# Fitting a nanobody to a helical face of a Post-SET domain protein

An exposed patch of hydrophobic side chains offers a binder something to bury, but little to steer by, because nonpolar contacts depend mostly on shape. The site considered here, on a Post-SET domain-containing protein from an Actinomycetes bacterium, posed that problem. Leucine, isoleucine, valine and phenylalanine lay along a helical face and a neighbouring strand, with charged residues around them.

The target sequence: MIERKTVGNQVVVDERSARLAANEAVFRAGNELIGKATRGLSDRTEFLCECGDPHCFRRVELSAEEYEAVRSHPARFLVVPGHEDLTAGEVVVEERGQWTVVEKRGGEREIVERSNPRAS

The starting nanobody: DVQLVESGGGSVQAGGSLRLSCAASGRTSDILLMAWFRQAPGKEREFVVAIDTSDGSTSYADSVKGRFTISVDNAKDTVYLQMNSLKPEDTAVYYCAALPLYPETLSAFFYWGLGTQVTVSS

In silico complex, binder last:
Amino acid sequence: MIERKTVGNQVVVDERSARLAANEAVFRAGNELIGKATRGLSDRTEFLCECGDPHCFRRVELSAEEYEAVRSHPARFLVVPGHEDLTAGEVVVEERGQWTVVEKRGGEREIVERSNPRAS
Amino acid sequence: DVQLVESGGGSVQAGGSLRLSCAASGRTSDILLMAWFRQAPGKEREFVVAIDTSDGSTSYADSVKGRFTISVDNAKDTVYLQMNSLKPEDTAVYYCAALPLYPETLSAFFYWGLGTQVTVSS
């Protein structure tokens, strides 16, 4: 699933995909706050799975360096292995056994980049 | 642990207003973020608004921006959602969520309230 229809200068994103992207961005915002609050206190921190499923309560343990690597790319998200949703226009870019990194493609990418807390 | 109790739901006509409250109790001193989600009949639960409790910055879903306002009363560990210009599409169970961080284990959990019903009739 690689493209959405473009109407004029806008990318059209279906309602489900837009809902998932918004949910994922909230869990990313939560993880940013977790990382900020725990910096310098521990080598490893439990972060939230960012799969966008509001019933997912799973967490993954990363070092600060590992977490920062995920956050250095504005459309990348951290999920429990198997929680990736390739039908929602994302691709797997890294598999680490304990966590998987996905990258949003298509119209959802604009939504998550617009809400990126690190955008200046 | 954190307990969340929502209130203020009810029935209104389209164009009306409601104010929801969410009172947090228990271990509330380390809450990083509070949020509202909603679940309409036949749909998945969706994000509405979040607030960073340290600096008051907010993020709203596009569907509610300009109509809904979140605010917090830190003295009472309570967050409010002012909902104006309500539409039938806003009909849902509204859930409060909080993300406490526990410093002794450096772990965080999302906690959810039981929800409060909002019904907007046309």
């Amino acid at each position: 699933m690689i493209e959405r229809k473009t109407v004029g200068n806008q990318v059209v994103v279906d309602e489900r995909s837009a809902r998932l992207a918004a949910n994922e961005a909230v869990f990313r915002a939560g993880n940013e706050l977790i990382g900020k609050a725990t910096r310098g206190l521990s080598d490893r921190t439990e972060f939230l799975c960012e799969c966008g499923d509001p019933h997912c309560f799973r967490r993954v343990e990363l070092s600060a360096e590992e977490y920062e690597a995920v956050r250095s790319h504005p459309a990348r998200f951290l999920v429990v292995p198997g929680h990736e949703d390739l039908t929602a226009g994302e691709v797997v870019v890294e598999e680490r056994g304990q966590w998987t990194v996905v990258e949003k493609r298509g119209g959802e990418r604009e939504i998550v980049e617009r809400s990126n807390p690190r955008a200046s | 642990d954190v307990q969340l109790v929502e209130s203020g739901g009810g029935s209104v006509q389209a164009g009306g207003s409601l104010r929801l409250s969410c009172a947090a109790s228990g271990r509330t001193s380390d809450i990083l973020l509070m949020a509202w989600f909603r679940q309409a009949p036949g749909k998945e639960r969706e994000f509405v608004v979040a607030i960073d409790t340290s600096d008051g910055s907010t993020s709203y879903a596009d569907s509610v921006k300009g109509r809904f306002t979140i605010s917090v009363d830190n003295a009472k560990d309570t967050v409010y959602l002012q909902m104006n210009s309500l539409k039938p599409e806003d009909t849902a169970v509204y859930y409060c969520a909080a993300l406490p961080l526990y410093p002794e284990t450096l772990s965080a959990f999302f906690y959810w309230g039981l929800g409060t019903q909002v019904t907007v009739s046309s």

Residues are numbered sequentially along each chain, not by an antibody scheme. Every structure and binding effect described here was predicted by computer, and none was measured.

In the starting model, the binder's CDR1 sat against target L33 and I34, while CDR3 reached from target F27 across to L41 and R59. Framework residues K43 and D62 formed salt bridges with target E15 and R114. Each variant was built on the best design so far, called the reference, and compared with it.

## 1. L33F, L101H and A108D

According to the structural model, combining L33F, L101H and A108D sharply decreased binding. In the reference, binder L33 lay against the target's own L33, L101 against target T38, and A108 against target I34. The variant had no reliable pose. A charge beside an isoleucine could be costly, but so could either new ring, and their effects were not separated.

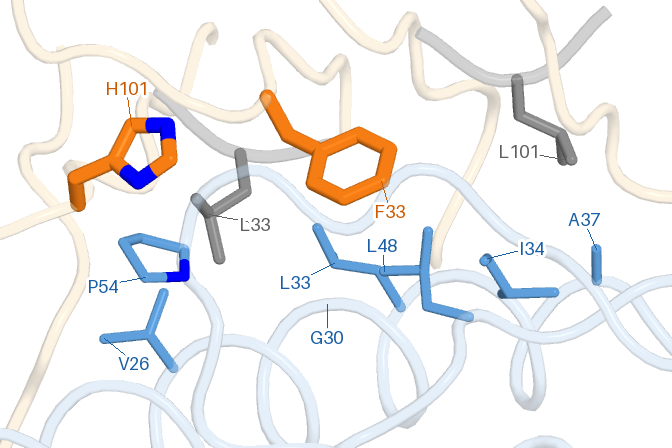
L33F and L101H near target L33, I34 and A37, with old side chains in gray, new ones in orange and target residues in blue. These views use one predicted model apiece and draw its polar contacts as dashes; the text counts only contacts that most of the models share.

## 2. S54R

With S54R in CDR2, the complex was predicted to form less readily. The serine had made no consistent contact with the target. The arginine only grazed target A37 and L41, and the nanobody adopted a different pose. Neither residue offers a partner for a positive charge, so the longer side chain seems to have gained little.

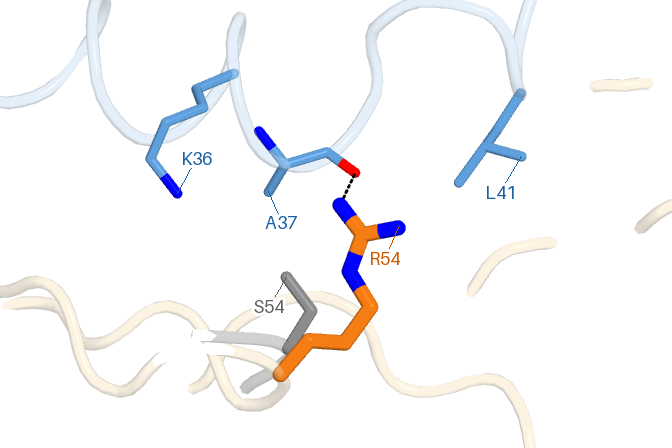
S54R near target K36, A37 and L41, with the old binder superimposed on the new pose.

## 3. L32F, L99I and L106W

Edited by L32F, L99I and L106W, the binder was expected to bind much less strongly. All three leucines had been at the interface: L32 against target L33 and I34, L99 against G30, I34 and L48, and L106 against T38, L41 and S42. The model could no longer place the binder with confidence. Every replacement was hydrophobic, which suggests a problem of size or shape.

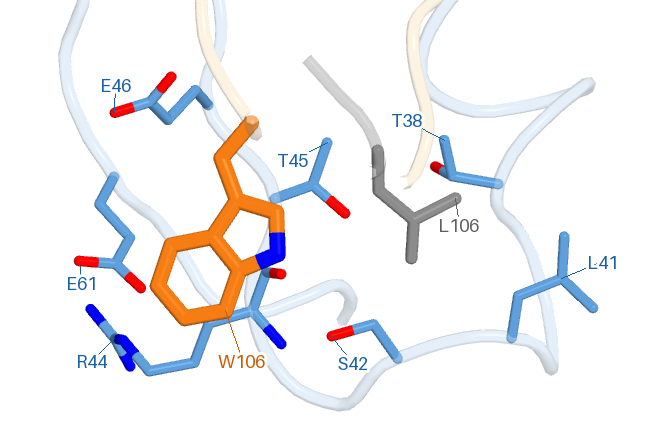
L106W near target T38, L41 and S42, with the variant overlaid on the earlier pose.

## 4. L32Q

The L32Q variant was a far worse predicted binder than the reference, and no dependable pose emerged. Glutamine is close to leucine in size but ends in a polar amide. The leucine's partners, target L33 and I34, have side chains that cannot form hydrogen bonds, so burying an amide there probably cost hydration with nothing in return.

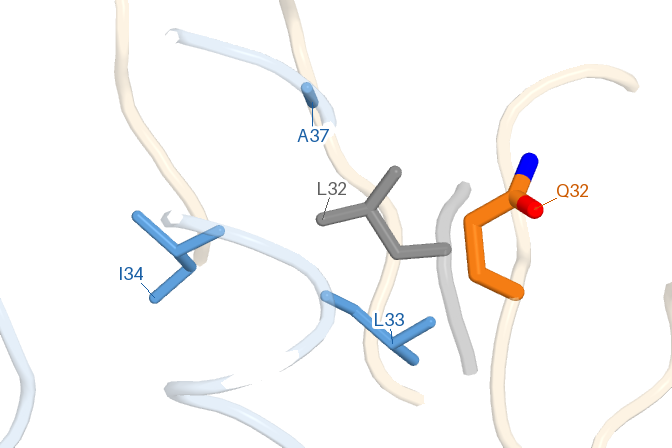
L32Q beside target L33, I34 and A37.

## 5. L99E

In the model, L99E greatly weakened binding and left the pose uncertain. This CDR3 leucine had covered target G30 and met I34 and L48. A glycine in a helix leaves a shallow hollow that a nonpolar side chain can fill. A carboxylate there would probably have to shed water without finding a compensating charge.

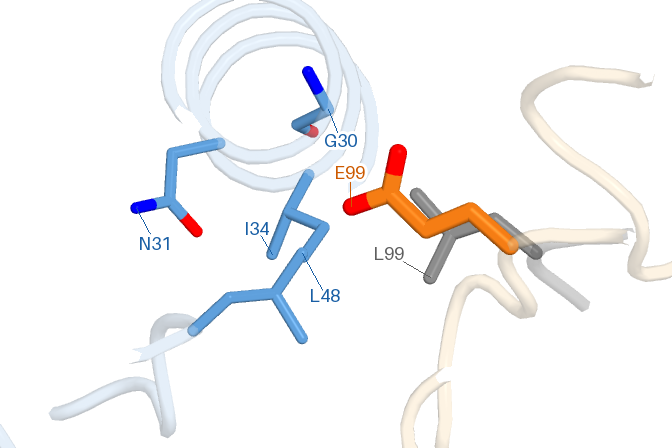
L99E among target G30, N31, I34 and L48, with the variant overlaid on the earlier pose.

## 6. L33M

After L33M, the complex was computed to form more readily. The binder's methionine kept the leucine's contact with target L33 and also reached A29, one helical turn away. Its unbranched, flexible chain plausibly followed the helix surface better while remaining nonpolar. This variant became the reference.

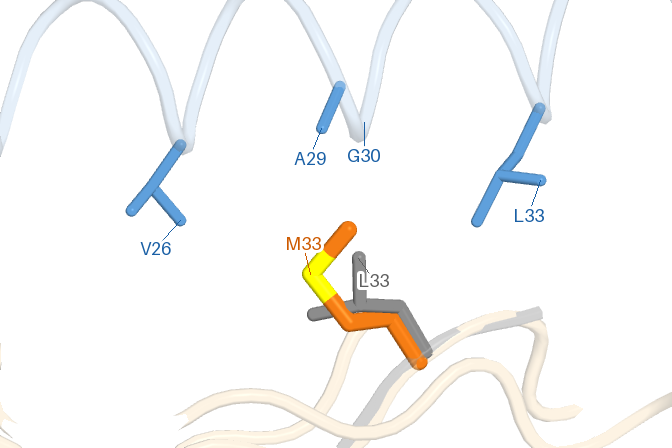
L33M beside target V26, A29, G30 and L33.

## 7. F109R and F110S

Carrying F109R and F110S, the nanobody was predicted to bind far less strongly. Binder F109 had rested on target R59, and F110 on target F27 and L48. No credible pose remained to inspect. One substitution would bring like charges together and the other would strip away aromatic packing, so either could have contributed.

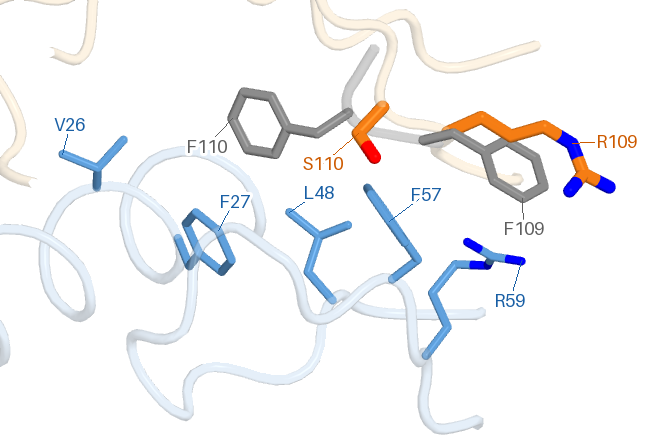
F109R and F110S near target F27, L48, F57 and R59, with the variant overlaid on the earlier pose.

## 8. T53V, L101W and A108W

The variant with T53V, L101W and A108W was a better modelled binder than the reference. Position 53 made no lasting contact before or after. W101 kept the contact with target T38 and added A37. Where A108 had met only target I34, W108 also packed against target E46, F47, L48 and R59. It hydrogen bonded to the backbone of that E46, and its own backbone bonded to R59.

Binder M33 gained target G30, while L99 lost L48, L106 lost T38 and F109 largely withdrew from R59. An indole offers both a broad face and a hydrogen bond donor, which may suit this meeting of helix and strand, although no substitution was tested alone. All three were carried forward.

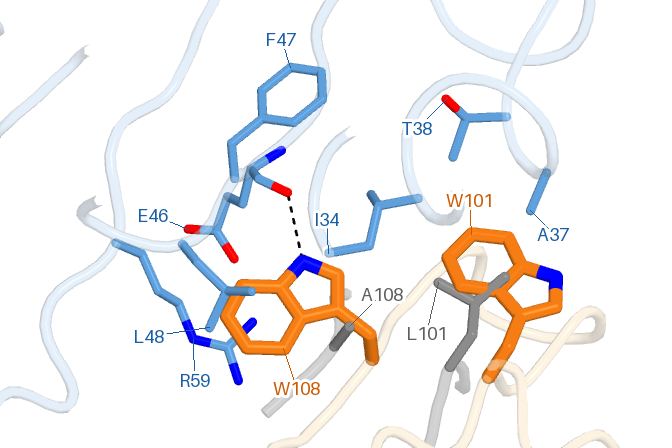
A108W and L101W against target I34, A37, T38, E46, F47, L48 and R59.

## 9. L32D, L99E and F109L

The model indicated that L32D, L99E and F109L together severely reduced binding, and it settled on no pose. Binder F109 had only brushed target R59, but L32 and L99 had both pressed on target I34. Two carboxylates near that isoleucine were a likely liability, consistent with the earlier result for L99E alone.

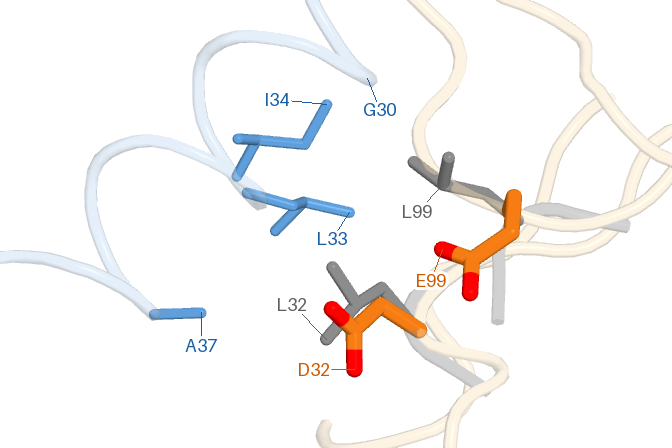
L99E and L32D near target G30, L33, I34 and A37, with the variant overlaid on the earlier pose.

## 10. P103R and S107R

With P103R and S107R, the complex was expected to form more readily. Neither original residue had held a contact with the target. R103 now lay against target L41, while R107 packed on target E46 and R59. It formed a salt bridge with E46, though it also came near the positive charge of R59.

Elsewhere, binder L99 regained target L48, W101 reached L41 and W108 reached F57. Binder F110 lost L48, and W112 lost a hydrogen bond to the backbone of target P54. The new charge pair and extra packing may have outweighed these costs, and both arginines entered the reference.

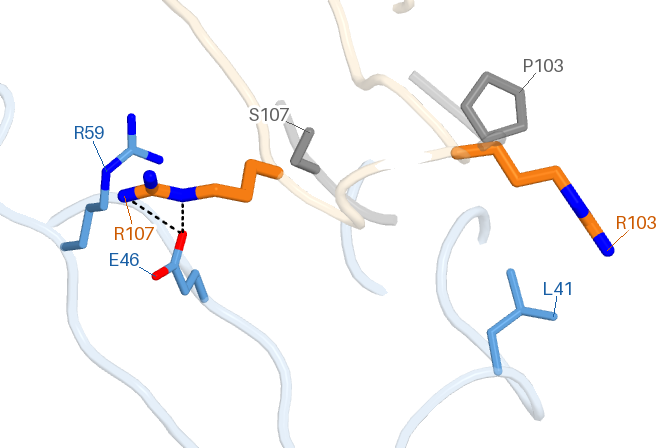
S107R and P103R beside target L41, E46 and R59.

## 11. L106V

Edited by L106V, the binder was predicted to bind less strongly. The leucine had packed on target L41, whereas the shorter valine met T38 instead. Binder W108 also lost its packing against target E46. Shortening this side chain may have shifted how the neighbouring part of CDR3 sat.

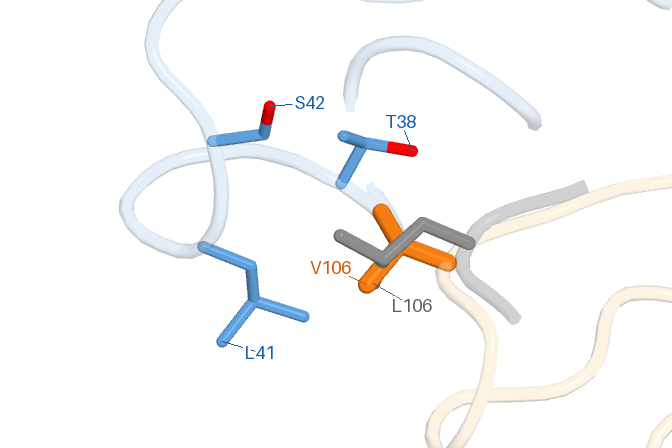
L106V near target T38, L41 and S42.

## 12. L32I, W101L and L106V

The variant combining L32I, W101L and L106V was a worse computed binder than the reference. I32 still met target L33 and I34. L101 touched target I34 and T38, giving up the tryptophan's reach to A37 and L41. Binder L99 lost L48, and R103 lost L41.

Here V106 contacted both target T38 and L41, so the direct loss of that leucine contact cannot be a general explanation for L106V. Thinner packing around the end of the helix may have contributed.

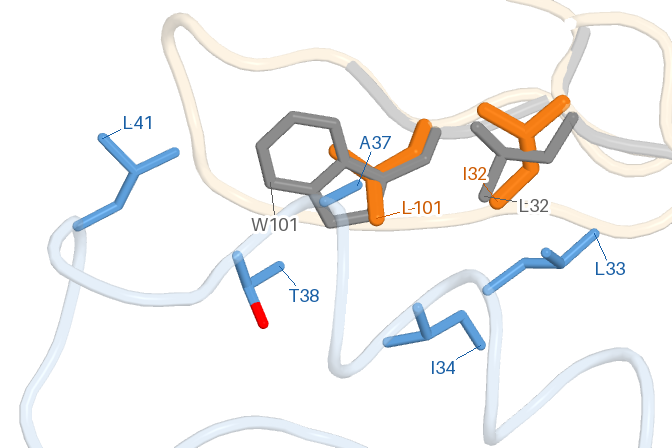
W101L and L32I against target L33, I34, A37, T38 and L41.

## 13. L32F and L106I

According to the model, L32F with L106I markedly decreased binding. The leucines had covered target L33 and I34, and target L41, respectively, but the variant gave no trustworthy pose. Both variants containing F32 behaved this way, hinting that a ring fits poorly there, although each also changed position 106.

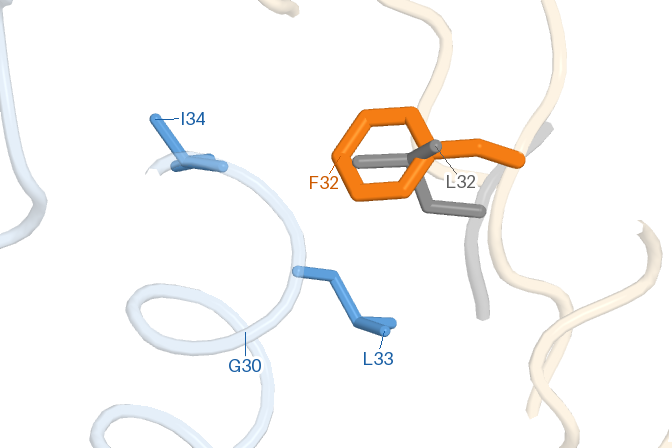
L32F beside target G30, L33 and I34.

## 14. L99I and R107S

Given L99I and R107S, the complex was predicted to form less readily. Isoleucine, which branches closer to the backbone, only skimmed target G30 and L48 and lost the leucine's contact with I34. Serine gave up the salt bridge to target E46 and the packing on R59, while binder W108 lost target F57. Looser packing and the missing charge pair were both plausible causes.

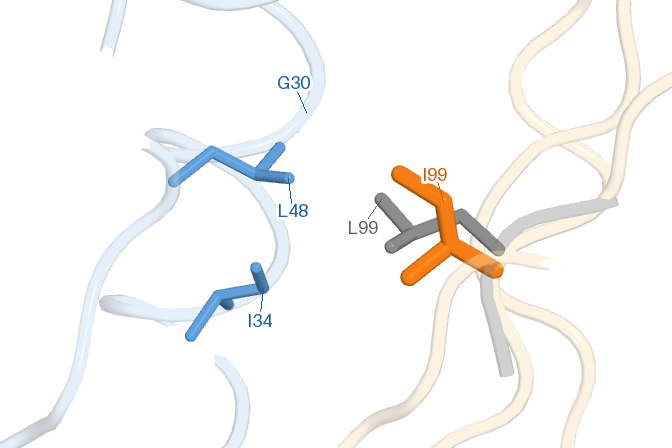
L99I near target G30, I34 and L48.

## 15. R103M, W108Y and F110M

With R103M, W108Y and F110M, the nanobody was expected to bind much less strongly. Binder R103 had touched target L41, F110 had packed on F27 and F57, and W108 had linked the helix to the strands. Without a reliable pose, the contacts could not explain the result, though tyrosine would struggle to reproduce an indole's shape and hydrogen bonding.

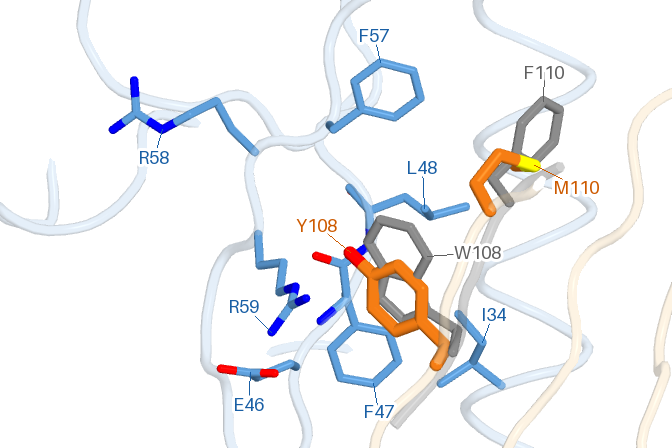
W108Y and F110M near target I34, E46, F47, L48, F57 and R59.

## What the target asks of a binder

The best design was variant 10, carrying L33M, T53V, L101W, P103R, S107R and A108W. It had a confidently modelled interface and was predicted to bind far better than the starting nanobody.

Its sequence: DVQLVESGGGSVQAGGSLRLSCAASGRTSDILMMAWFRQAPGKEREFVVAIDVSDGSTSYADSVKGRFTISVDNAKDTVYLQMNSLKPEDTAVYYCAALPWYRETLRWFFYWGLGTQVTVSS

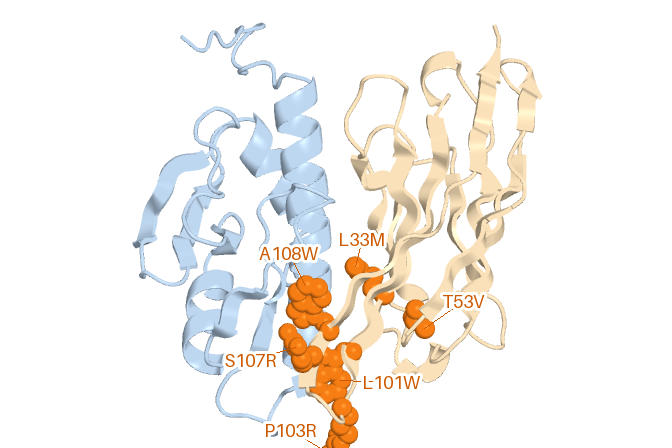
The final complex, with the target in pale blue, the binder in pale orange and side chains that differ from the start as orange spheres.

The predictions favor a closely fitted nonpolar centre over target G30, L33 and I34, supplied by leucines at binder positions 32 and 99 and methionine at 33. Around it, they favor tryptophan at 101 toward target A37 and T38, leucine at 106 by L41, tryptophan at 108 against the strands, and phenylalanine at 110 by F27 and F57. Support for the aromatics came only from combined substitutions.

Charge appeared best placed at the rim, where binder R107 paired with target E46, R103 lay along L41, and the framework kept its salt bridges to E15 and R114. The predictions argue against polar or acidic side chains at binder positions 32 and 99, arginine at 54 and valine at 106. They also caution against treating hydrophobic residues as interchangeable, since every variant that replaced L32, L99 or L106 was predicted to bind less well.